Scientist: The target is a hemerythrin-like domain-containing protein from a Chitinophagaceae bacterium, possibly just one domain of it: MVQVDISQLSGECSVWRETLRQHREELTNDETKLREIAGKSLSKEQLQDVEHLHNQFHIQLINIHDLKQAIKVHDRKINFEKVAFNGHANEDSYARHESLHEEYQNMLQTLEDLRSEFKEFIKST

The starting binder is this nanobody: QVQLVESGGALVQPGGSLRLSCAASGFTLSDYTTRWYRQAPGKEREWVAGMLPFADATSYEDSVKGRFTISRDDARNTVYLQMNSLKPEDTAVYYCNVVLDDQYWGQGTQVTVSS

Here is the predicted structure of the unmutated complex.
């Protein structure tokens, strides 16, 4: 038997959402710092970098919100199914959980790469 | 339909001033980076100034710093290039540029600085 306890799945959802919340806060702080730098005289290359980073921060803040909401909806569904189906979720819900896990891992990699890019930009200013 | 129309180019004496305008239609100018370029006869088009859509961040090519100022009037959907202390080497066709889904250019406006 390879089914995972729903309490474990719900615990994972909580961890994923908290981690994404922390990344959202860090990106918001980085955006504030970017705006401070953007208020200064910039070289041509710096203007291009600031434009790129601003666009990426905007896109990723939206993506974080959407993923957090998708995880929240999923978590509510599996907890309803736990009650309705004697501690088990639908097969589609287990598959959905793995799909969200992959999206979460990909999001973390994207956010880490973006943050590294921002830190390199800060060093060069 | 995206359009950019430059105006304000003229013949001026060295030390004079001009203000170029770039009127935009088909999109909201303040949502995008606006750039000014110039091209003298037989030379490559060169970047002059840029303005980001946020924080009103600006940047200038070294030879125009302190003499040229980029600004924007959101109500008129227009970007400006104020050019002071003009020199003969500023003689060129001036173009405004934005990048949306594609790169867009105006038709250009001729600035001639001659004694």
């Amino acid at each position: 038997m390879v089914q995972v306890d729903i309490s474990q799945l719900s615990g994972e959802c909580s961890v994923w959402r908290e981690t994404l919340r922390q990344h959202r806060e860090e990106l918001t702080n980085d955006e504030t710092k970017l705006r401070e730098i953007a208020g200064k005289s910039l070289s041509k290359e710096q203007l291009q970098d600031v434009e790129h980073l601003h666009n990426q921060f905007h896109i990723q803040l939206i993506n974080i919100h959407d993923l957090k909401q998708a995880i929240k909806v999923h978590d509510r569904k599996i907890n309803f199914e736990k009650v309705a189906f004697n501690g088990h979720a639908n097969e589609d819900s287990y598959a959905r959980h793995e799909s969200l896990h992959e999206e979460y891992q990909n999001m973390l990699q994207t956010l880490e790469d973006l943050r590294s890019e921002f830190k390199e930009f800060i060093k060069s200013t | 339909q995206v359009q950019l129309v430059e105006s304000g180019g003229a013949l001026v004496q060295p030390g004079g001033s001009l203000r170029l305008s770039c009127a935009a239609s088909g999109f909201t100018l303040s949502d995008y980076t606006t750039r000014w370029y110039r091209q003298a006869p037989g030379k490559e088009r060169e970047w002059v100034a840029g303005m980001l859509p946020f924080a009103d961040a600006t940047s200038y090519e070294d030879s125009v710093k302190g003499r040229f100022t980029i600004s924007r009037d959101d109500a008129r959907n227009t970007v400006y290039l104020q050019m002071n202390s003009l020199k003969p080497e500023d003689t060129a066709v001036y173009y405004c540029n934005v990048v949306l889904d594609d790169q867009y250019w105006g038709q250009g406006t001729q600035v001639t600085v001659s004694s």

How does it sit?

Colleague: Every structure here is computed, and every outcome rests on a prediction model's assessment of the interface, with nothing measured. Numbering is sequential along each chain, not an antibody scheme.

The binder's CDR2 loop lies across two target helices and their connecting loop, with its Leu52 and Phe54 providing much of the packing. In CDR1, binder Thr33 and Arg35 engage target Glu51, while framework Trp47 rests against target Lys44.

Scientist: The first round mutates the binder with Arg35Ala + Gly50Tyr. What happens?

Colleague: Binder Arg35 forms a salt bridge with target Glu51, and Gly50 grazes target Leu47. The variant ranks lower and has no reliable pose. Losing the charge pair or adding a bulky ring could be responsible.

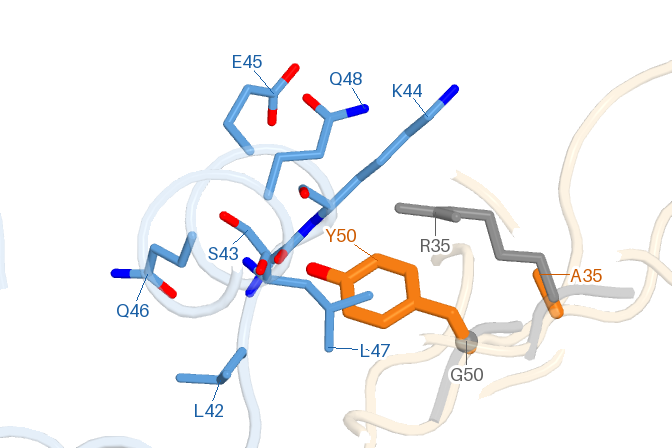
Arg35Ala + Gly50Tyr overlaid on the earlier pose near target Lys44 and Leu47, with old side chains gray, new ones orange and target residues blue. These views use one predicted model apiece and draw its polar contacts as dashes; a bond that most other predictions lack is treated as absent in the text.

Scientist: What about Ala57Met?

Colleague: Ala57 sits against target Ala38. The mutation is predicted to be damaging, and the binder's placement becomes uncertain. Methionine may be too long for such a close approach.

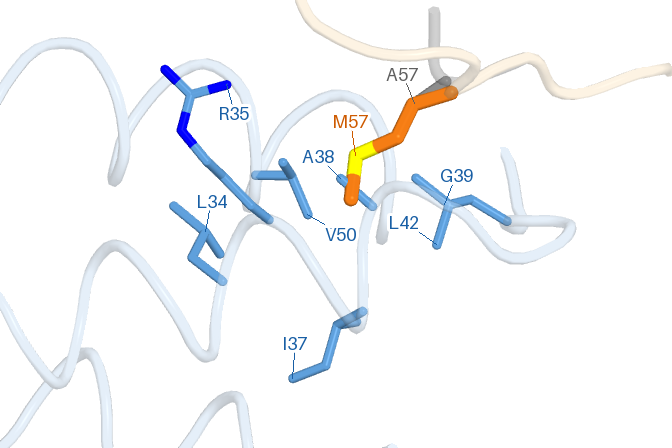
Ala57Met overlaid on the earlier pose near target Ala38 and Leu42.

Scientist: And Leu52Asp + Phe54Met?

Colleague: Leu52 touches target Leu47, Val50 and Glu51, while Phe54 nestles among target Leu34, Arg35, Ala38, Val50 and His54. This is expected to be a weaker binder, with no dependable pose. Burying a charge or losing the aromatic ring could each spoil the packing.

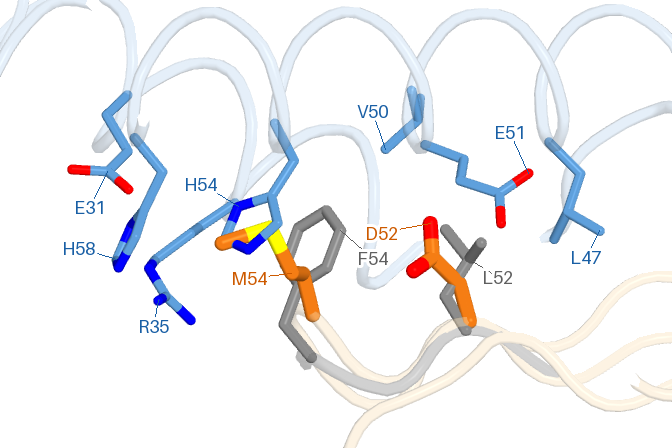
Leu52Asp + Phe54Met overlaid on the earlier pose near target Val50, Glu51 and His54.

Scientist: How does Ser59Ala + Val99Arg fare?

Colleague: Ser59 hydrogen-bonds to the target backbone at Leu42, Ser43 and Lys44 and touches Leu47. Val99, in CDR3, has no persistent contact. The pair ranks higher and becomes the incumbent. Ala59 lies against target Leu42 and Leu47, while binder Thr33 loses its packing against Glu51. A methyl group may suit those leucines, though either mutation could supply the gain.

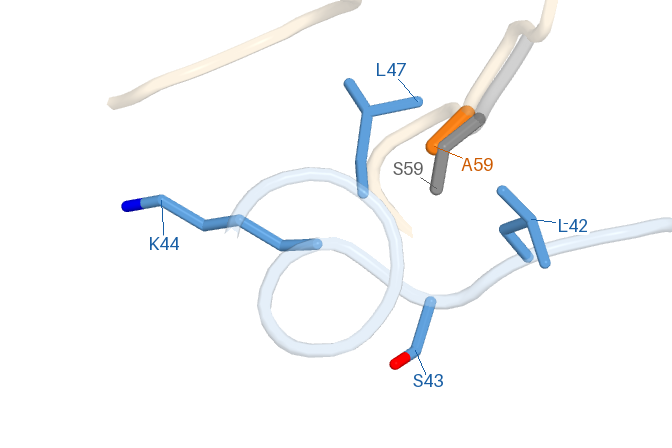
Ser59Ala beside target Leu42, Ser43, Lys44 and Leu47.

Scientist: From there, what does Arg35Lys + Thr58Asn do?

Colleague: Binder Arg35 pairs with target Glu51, and Thr58 brushes target Leu42 and Leu47. The variant ranks far lower and cannot be placed reliably. Lysine keeps the charge but may lack arginine's reach and hydrogen-bonding geometry. The asparagine could also contribute.

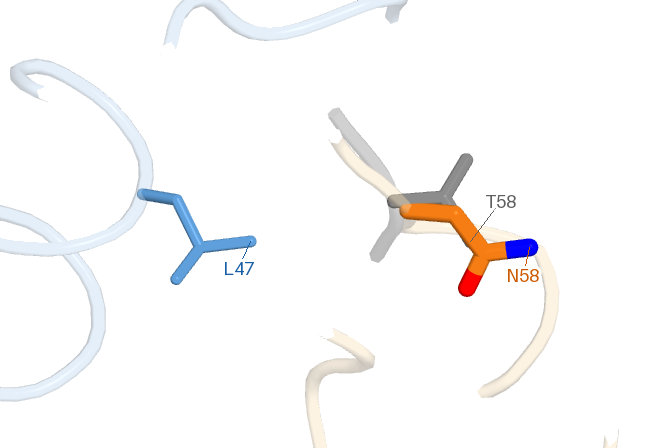
Thr58Asn beside target Leu47.

Scientist: What about Ala59Ser + Asp101Val?

Colleague: Ala59 meets target Leu42 and Leu47, while Asp101 has no regular partner on the target. Together the mutations are predicted to be damaging. Serine regains hydrogen bonds to the target backbone at Leu42 and Ser43, but binder Phe54 loses target Leu34. Those bonds may not repay the cost of stripping water from the hydroxyl, although Val101 clouds the comparison.

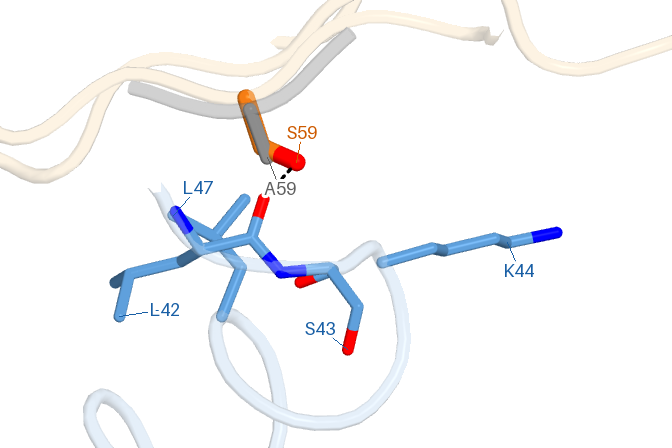
Ala59Ser beside target Leu42, Ser43 and Leu47.

Scientist: And Thr33Ser + Phe54Arg?

Colleague: Thr33 hydrogen-bonds to target Glu51, and Phe54 covers the patch around target Ala38 and Val50. This is expected to be a much weaker binder, and its pose is unresolved. Arginine might be repelled by target Arg35, but this round cannot separate the mutations.

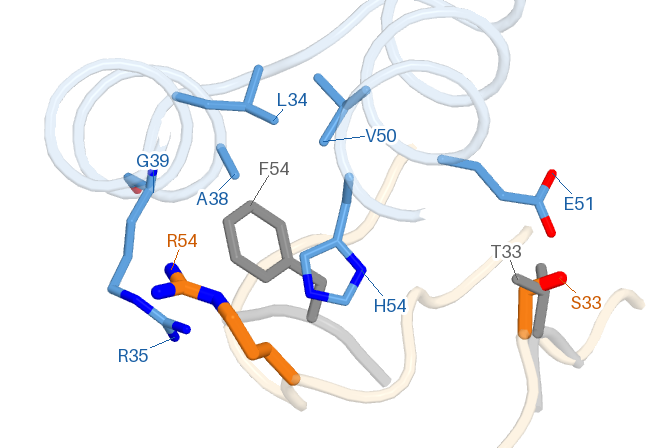
Thr33Ser + Phe54Arg overlaid on the earlier pose near target Arg35, Val50 and Glu51.

Scientist: What comes of Ala55Glu + Thr58Ile?

Colleague: Ala55 lightly touches target Arg35 and Ala38, as Thr58 does target Leu42 and Leu47. The pair ranks far lower, with no trustworthy pose. Either larger side chain might crowd the interface, outweighing any attraction between glutamate and the target's arginine.

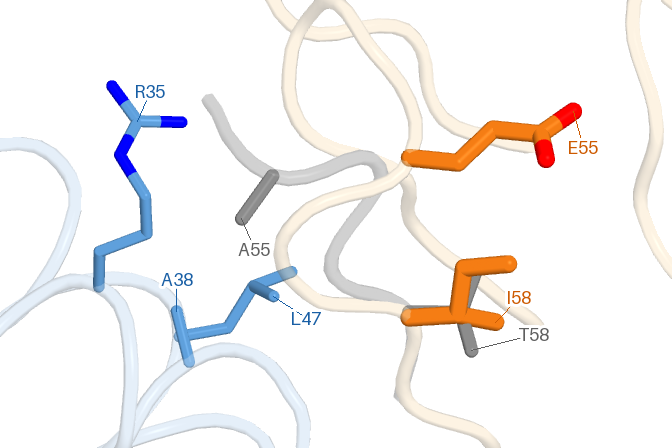
Ala55Glu + Thr58Ile overlaid on the earlier pose near target Arg35, Ala38 and Leu47.

Scientist: What does Thr33Ser do alone?

Colleague: Thr33 offers its hydrogen bond to target Glu51. Replacing it is predicted to be severely damaging and leaves the pose uncertain. Serine retains a hydroxyl, so threonine's methyl group probably matters, perhaps by orienting the side chain or filling space.

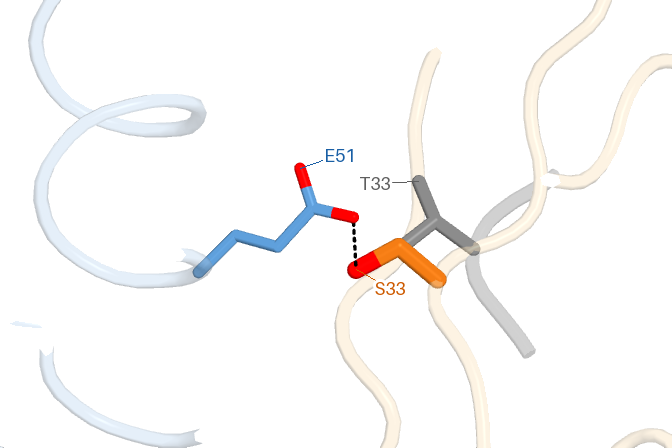
Thr33Ser beside target Glu51.

Scientist: How about Pro53Gly + Ala57Gly?

Colleague: Pro53 makes no lasting target contact, and Ala57 rests on target Ala38. The pair is predicted to be advantageous and is carried forward. Gly57 makes a backbone-to-backbone hydrogen bond with Ala38, which binder Leu52 now touches too. Binder Thr33 regains packing against Glu51, and Phe54 gains a backbone hydrogen bond to target Arg35 while losing Leu34. The glycines may let the loop settle closer to the helix.

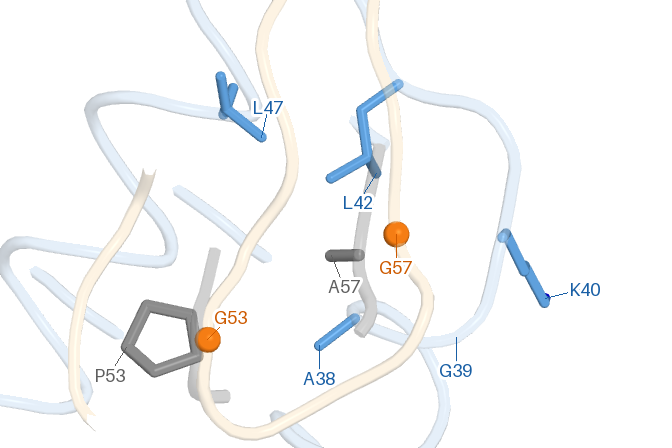
Pro53Gly + Ala57Gly near target Ala38, Gly39 and Lys40.

Scientist: And Gly57Ala + Ala59Ser?

Colleague: Gly57 bonds to target Ala38, and Ala59 contacts target Leu42 and Leu47. This variant ranks far below the new incumbent. Ala57 keeps the bond and adds packing, and Ser59 bonds to the target backbone from Leu42 to Lys44, though binder Thr33 loses its packing against Glu51. The added contacts may hide a cost in strain or lost hydration.

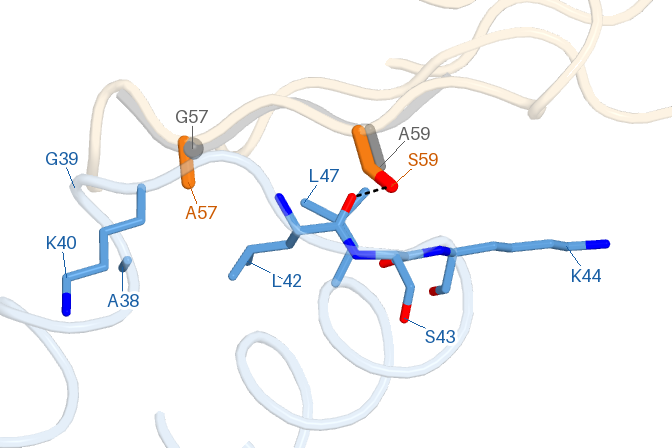
Gly57Ala + Ala59Ser beside target Ala38, Leu42, Ser43 and Lys44.

Scientist: What happens with Phe54Asp?

Colleague: Phe54 lies against target Arg35, Ala38, Val50 and His54. The mutant is expected to be a far weaker binder and has no clear placement. A small, charged side chain probably cannot replace the ring's broad nonpolar surface, even with an arginine nearby.

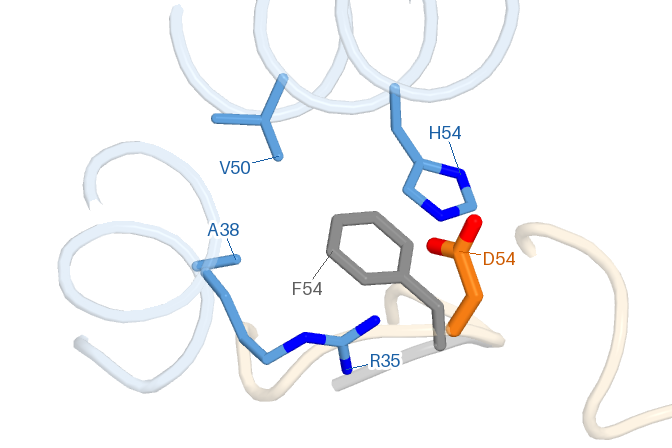
Phe54Asp overlaid on the earlier pose near target Arg35, Ala38, Val50 and His54.

Scientist: And Gly57Ala by itself?

Colleague: Gly57 meets target Ala38 backbone to backbone. Adding the methyl group is predicted to be strongly damaging. Ala57 keeps that bond and touches target Ala38 and Leu42, but binder Leu52 loses Ala38. This isolates the value of glycine, which may allow a spacing or backbone shape that alanine resists.

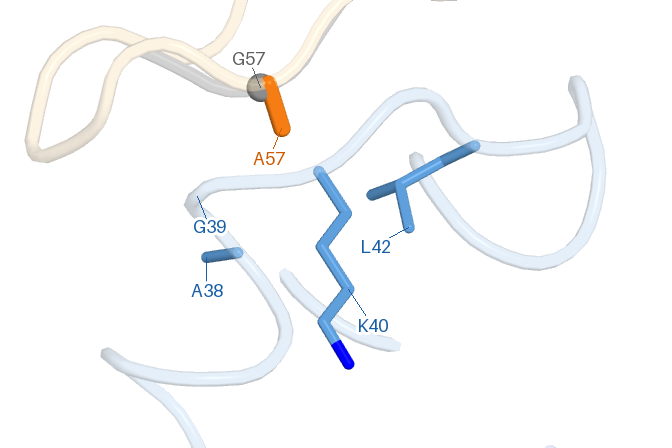
Gly57Ala beside target Ala38 and Leu42.

Scientist: What about Gly57Ala + Leu100Arg?

Colleague: Gly57 has that same bond, while Leu100 makes no consistent target contact. The pair ranks lower. Ala57 again touches target Ala38 and Leu42, and Arg100 finds no steady partner. The drop is milder than with Gly57Ala alone, which the contacts do not clearly explain.

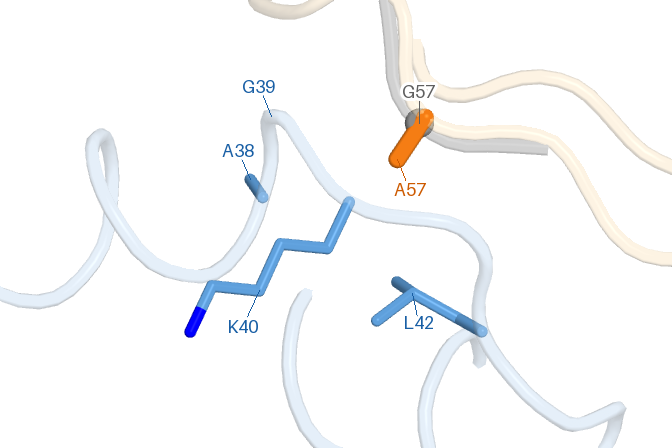
Gly57Ala near target Ala38, Gly39, Lys40 and Leu42.

Scientist: How does Phe54His + Ala55Lys do?

Colleague: Phe54 occupies its patch between the target helices, and Ala55 now rests on target Ala38. The variant ranks much lower, without a convincing pose. Histidine is smaller and more polar than phenylalanine, and lysine brings positive charge near target Arg35. Either could hurt.

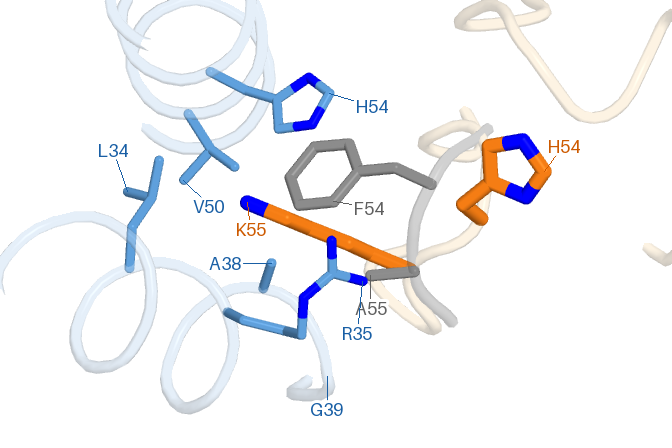
Phe54His + Ala55Lys overlaid on the earlier pose near target Arg35, Ala38 and His54.

Scientist: And Leu52Val?

Colleague: Leu52 contacts target Ala38, Leu47, Val50 and Glu51. Valine is predicted to be tolerated, ranking about level, so the incumbent stays. Val52 touches only Val50, and binder Thr33 loses its hydrogen bond. Other contacts may compensate: binder Arg35 reaches target Leu47, Phe54 regains target Leu34, and Thr58 makes a backbone hydrogen bond with target Lys40.

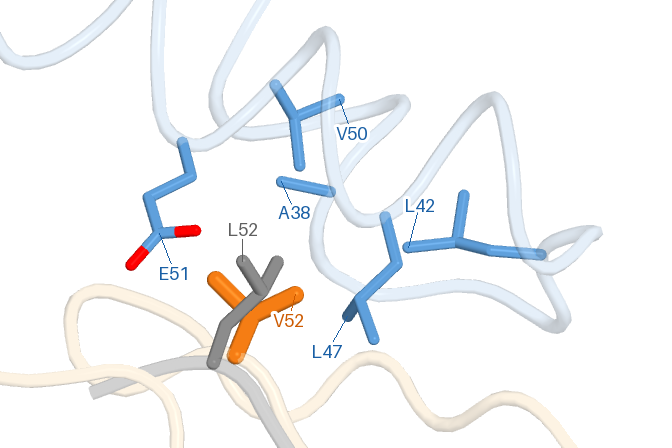
Leu52Val near target Leu47, Val50 and Glu51.

Scientist: What does Gly57Val do?

Colleague: Gly57 holds the backbone of target Ala38. With valine, the design is expected to be a much weaker binder, and no reliable pose emerges. As with alanine and methionine, a side chain here probably obstructs the loop's fit.

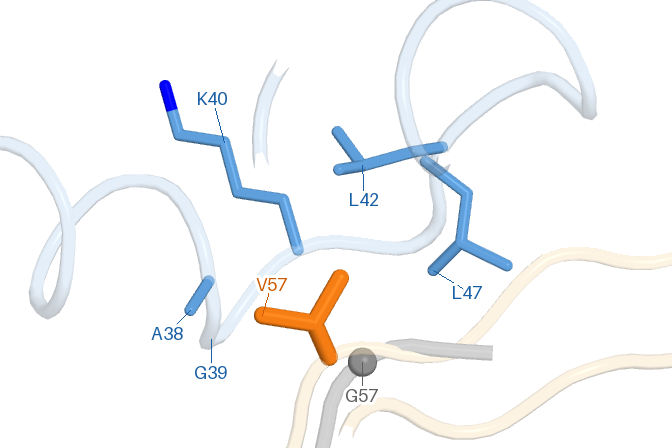
Gly57Val near target Ala38, Lys40 and Leu42.

Scientist: How about Gly50Leu + Asp56Ile?

Colleague: Gly50 skims target Leu47, and Asp56 skims target Ala38 and Gly39. The pair is predicted to be highly damaging, leaving the placement in doubt. Leucine may not fit, or losing aspartate may reshape the loop.

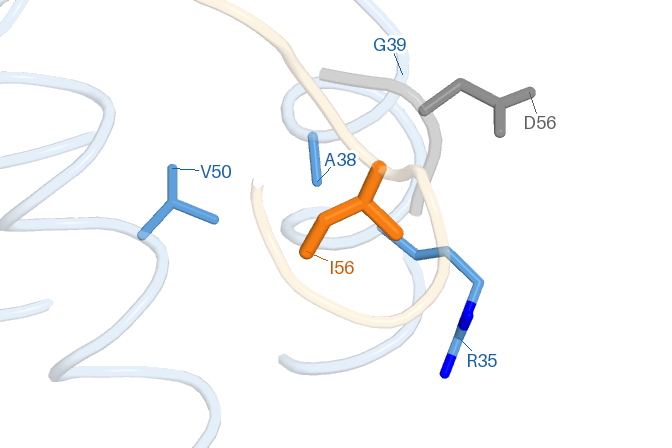
Asp56Ile overlaid on the earlier pose near target Ala38 and Gly39.

Scientist: And Leu52Pro?

Colleague: Leu52 still spans target Ala38, Leu47, Val50 and Glu51. Proline ranks higher and joins the incumbent. Pro52 lies against target Leu42 and Leu47, binder Phe54 recovers target Leu34, and Thr58 bonds backbone to backbone with target Lys40. Valine also produces those last two contacts, so proline's advantage may come from its own packing or from stiffening the loop.

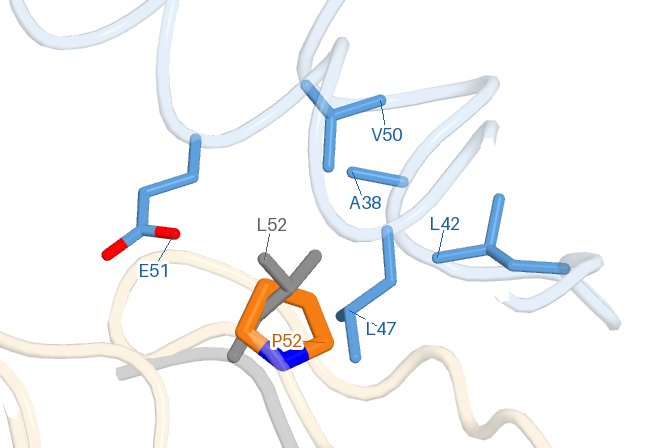
Leu52Pro near target Leu42, Leu47 and Val50.

Scientist: Which design is best overall?

Colleague: The one carrying Leu52Pro + Pro53Gly + Ala57Gly + Ser59Ala + Val99Arg. It ranks far higher than the start, with moderate confidence in its predicted interface. Its sequence is: QVQLVESGGALVQPGGSLRLSCAASGFTLSDYTTRWYRQAPGKEREWVAGMPGFADGTAYEDSVKGRFTISRDDARNTVYLQMNSLKPEDTAVYYCNVRLDDQYWGQGTQVTVSS

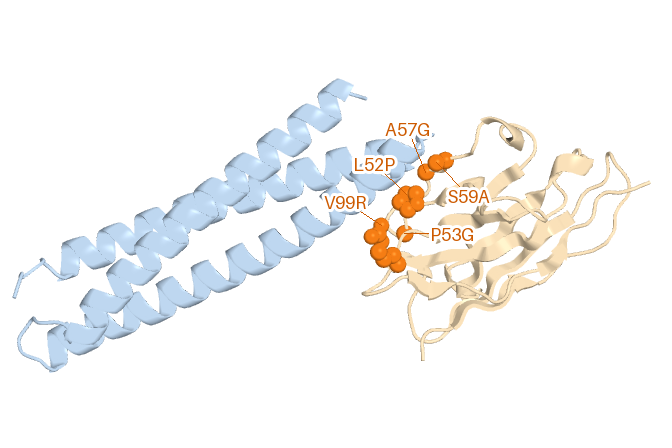
The final complex, with the target pale blue, the binder pale orange and side chains that differ from the start as orange spheres.

Scientist: What does this target want from a binder?

Colleague: The predictions favor a compact CDR2 that combines nonpolar packing with backbone hydrogen bonds. Binder position 54 suits phenylalanine, covering target Leu34, Arg35, Ala38, Val50 and His54. Position 57 needs glycine, and together with Thr58 it meets the target backbone at Ala38, Lys40 and Leu42. Target Leu42 and Leu47 suit compact nonpolar partners: proline at binder position 52 and probably alanine at 59, although the latter is never changed alone.

Beside that loop, the predictions favor keeping binder Thr33 and Arg35 against target Glu51. Binder Trp47 stays on target Lys44 but is never varied, and the separate contributions of binder Gly53 and Arg99 are unknown.

The clearest things to avoid in the binder are a side chain at 57, aspartate at 54 and serine at 33. Paired mutations also suggest caution with other replacements at 35 or 54, charge at 52 or 55, bulk at 50, and changes at 56 or 58.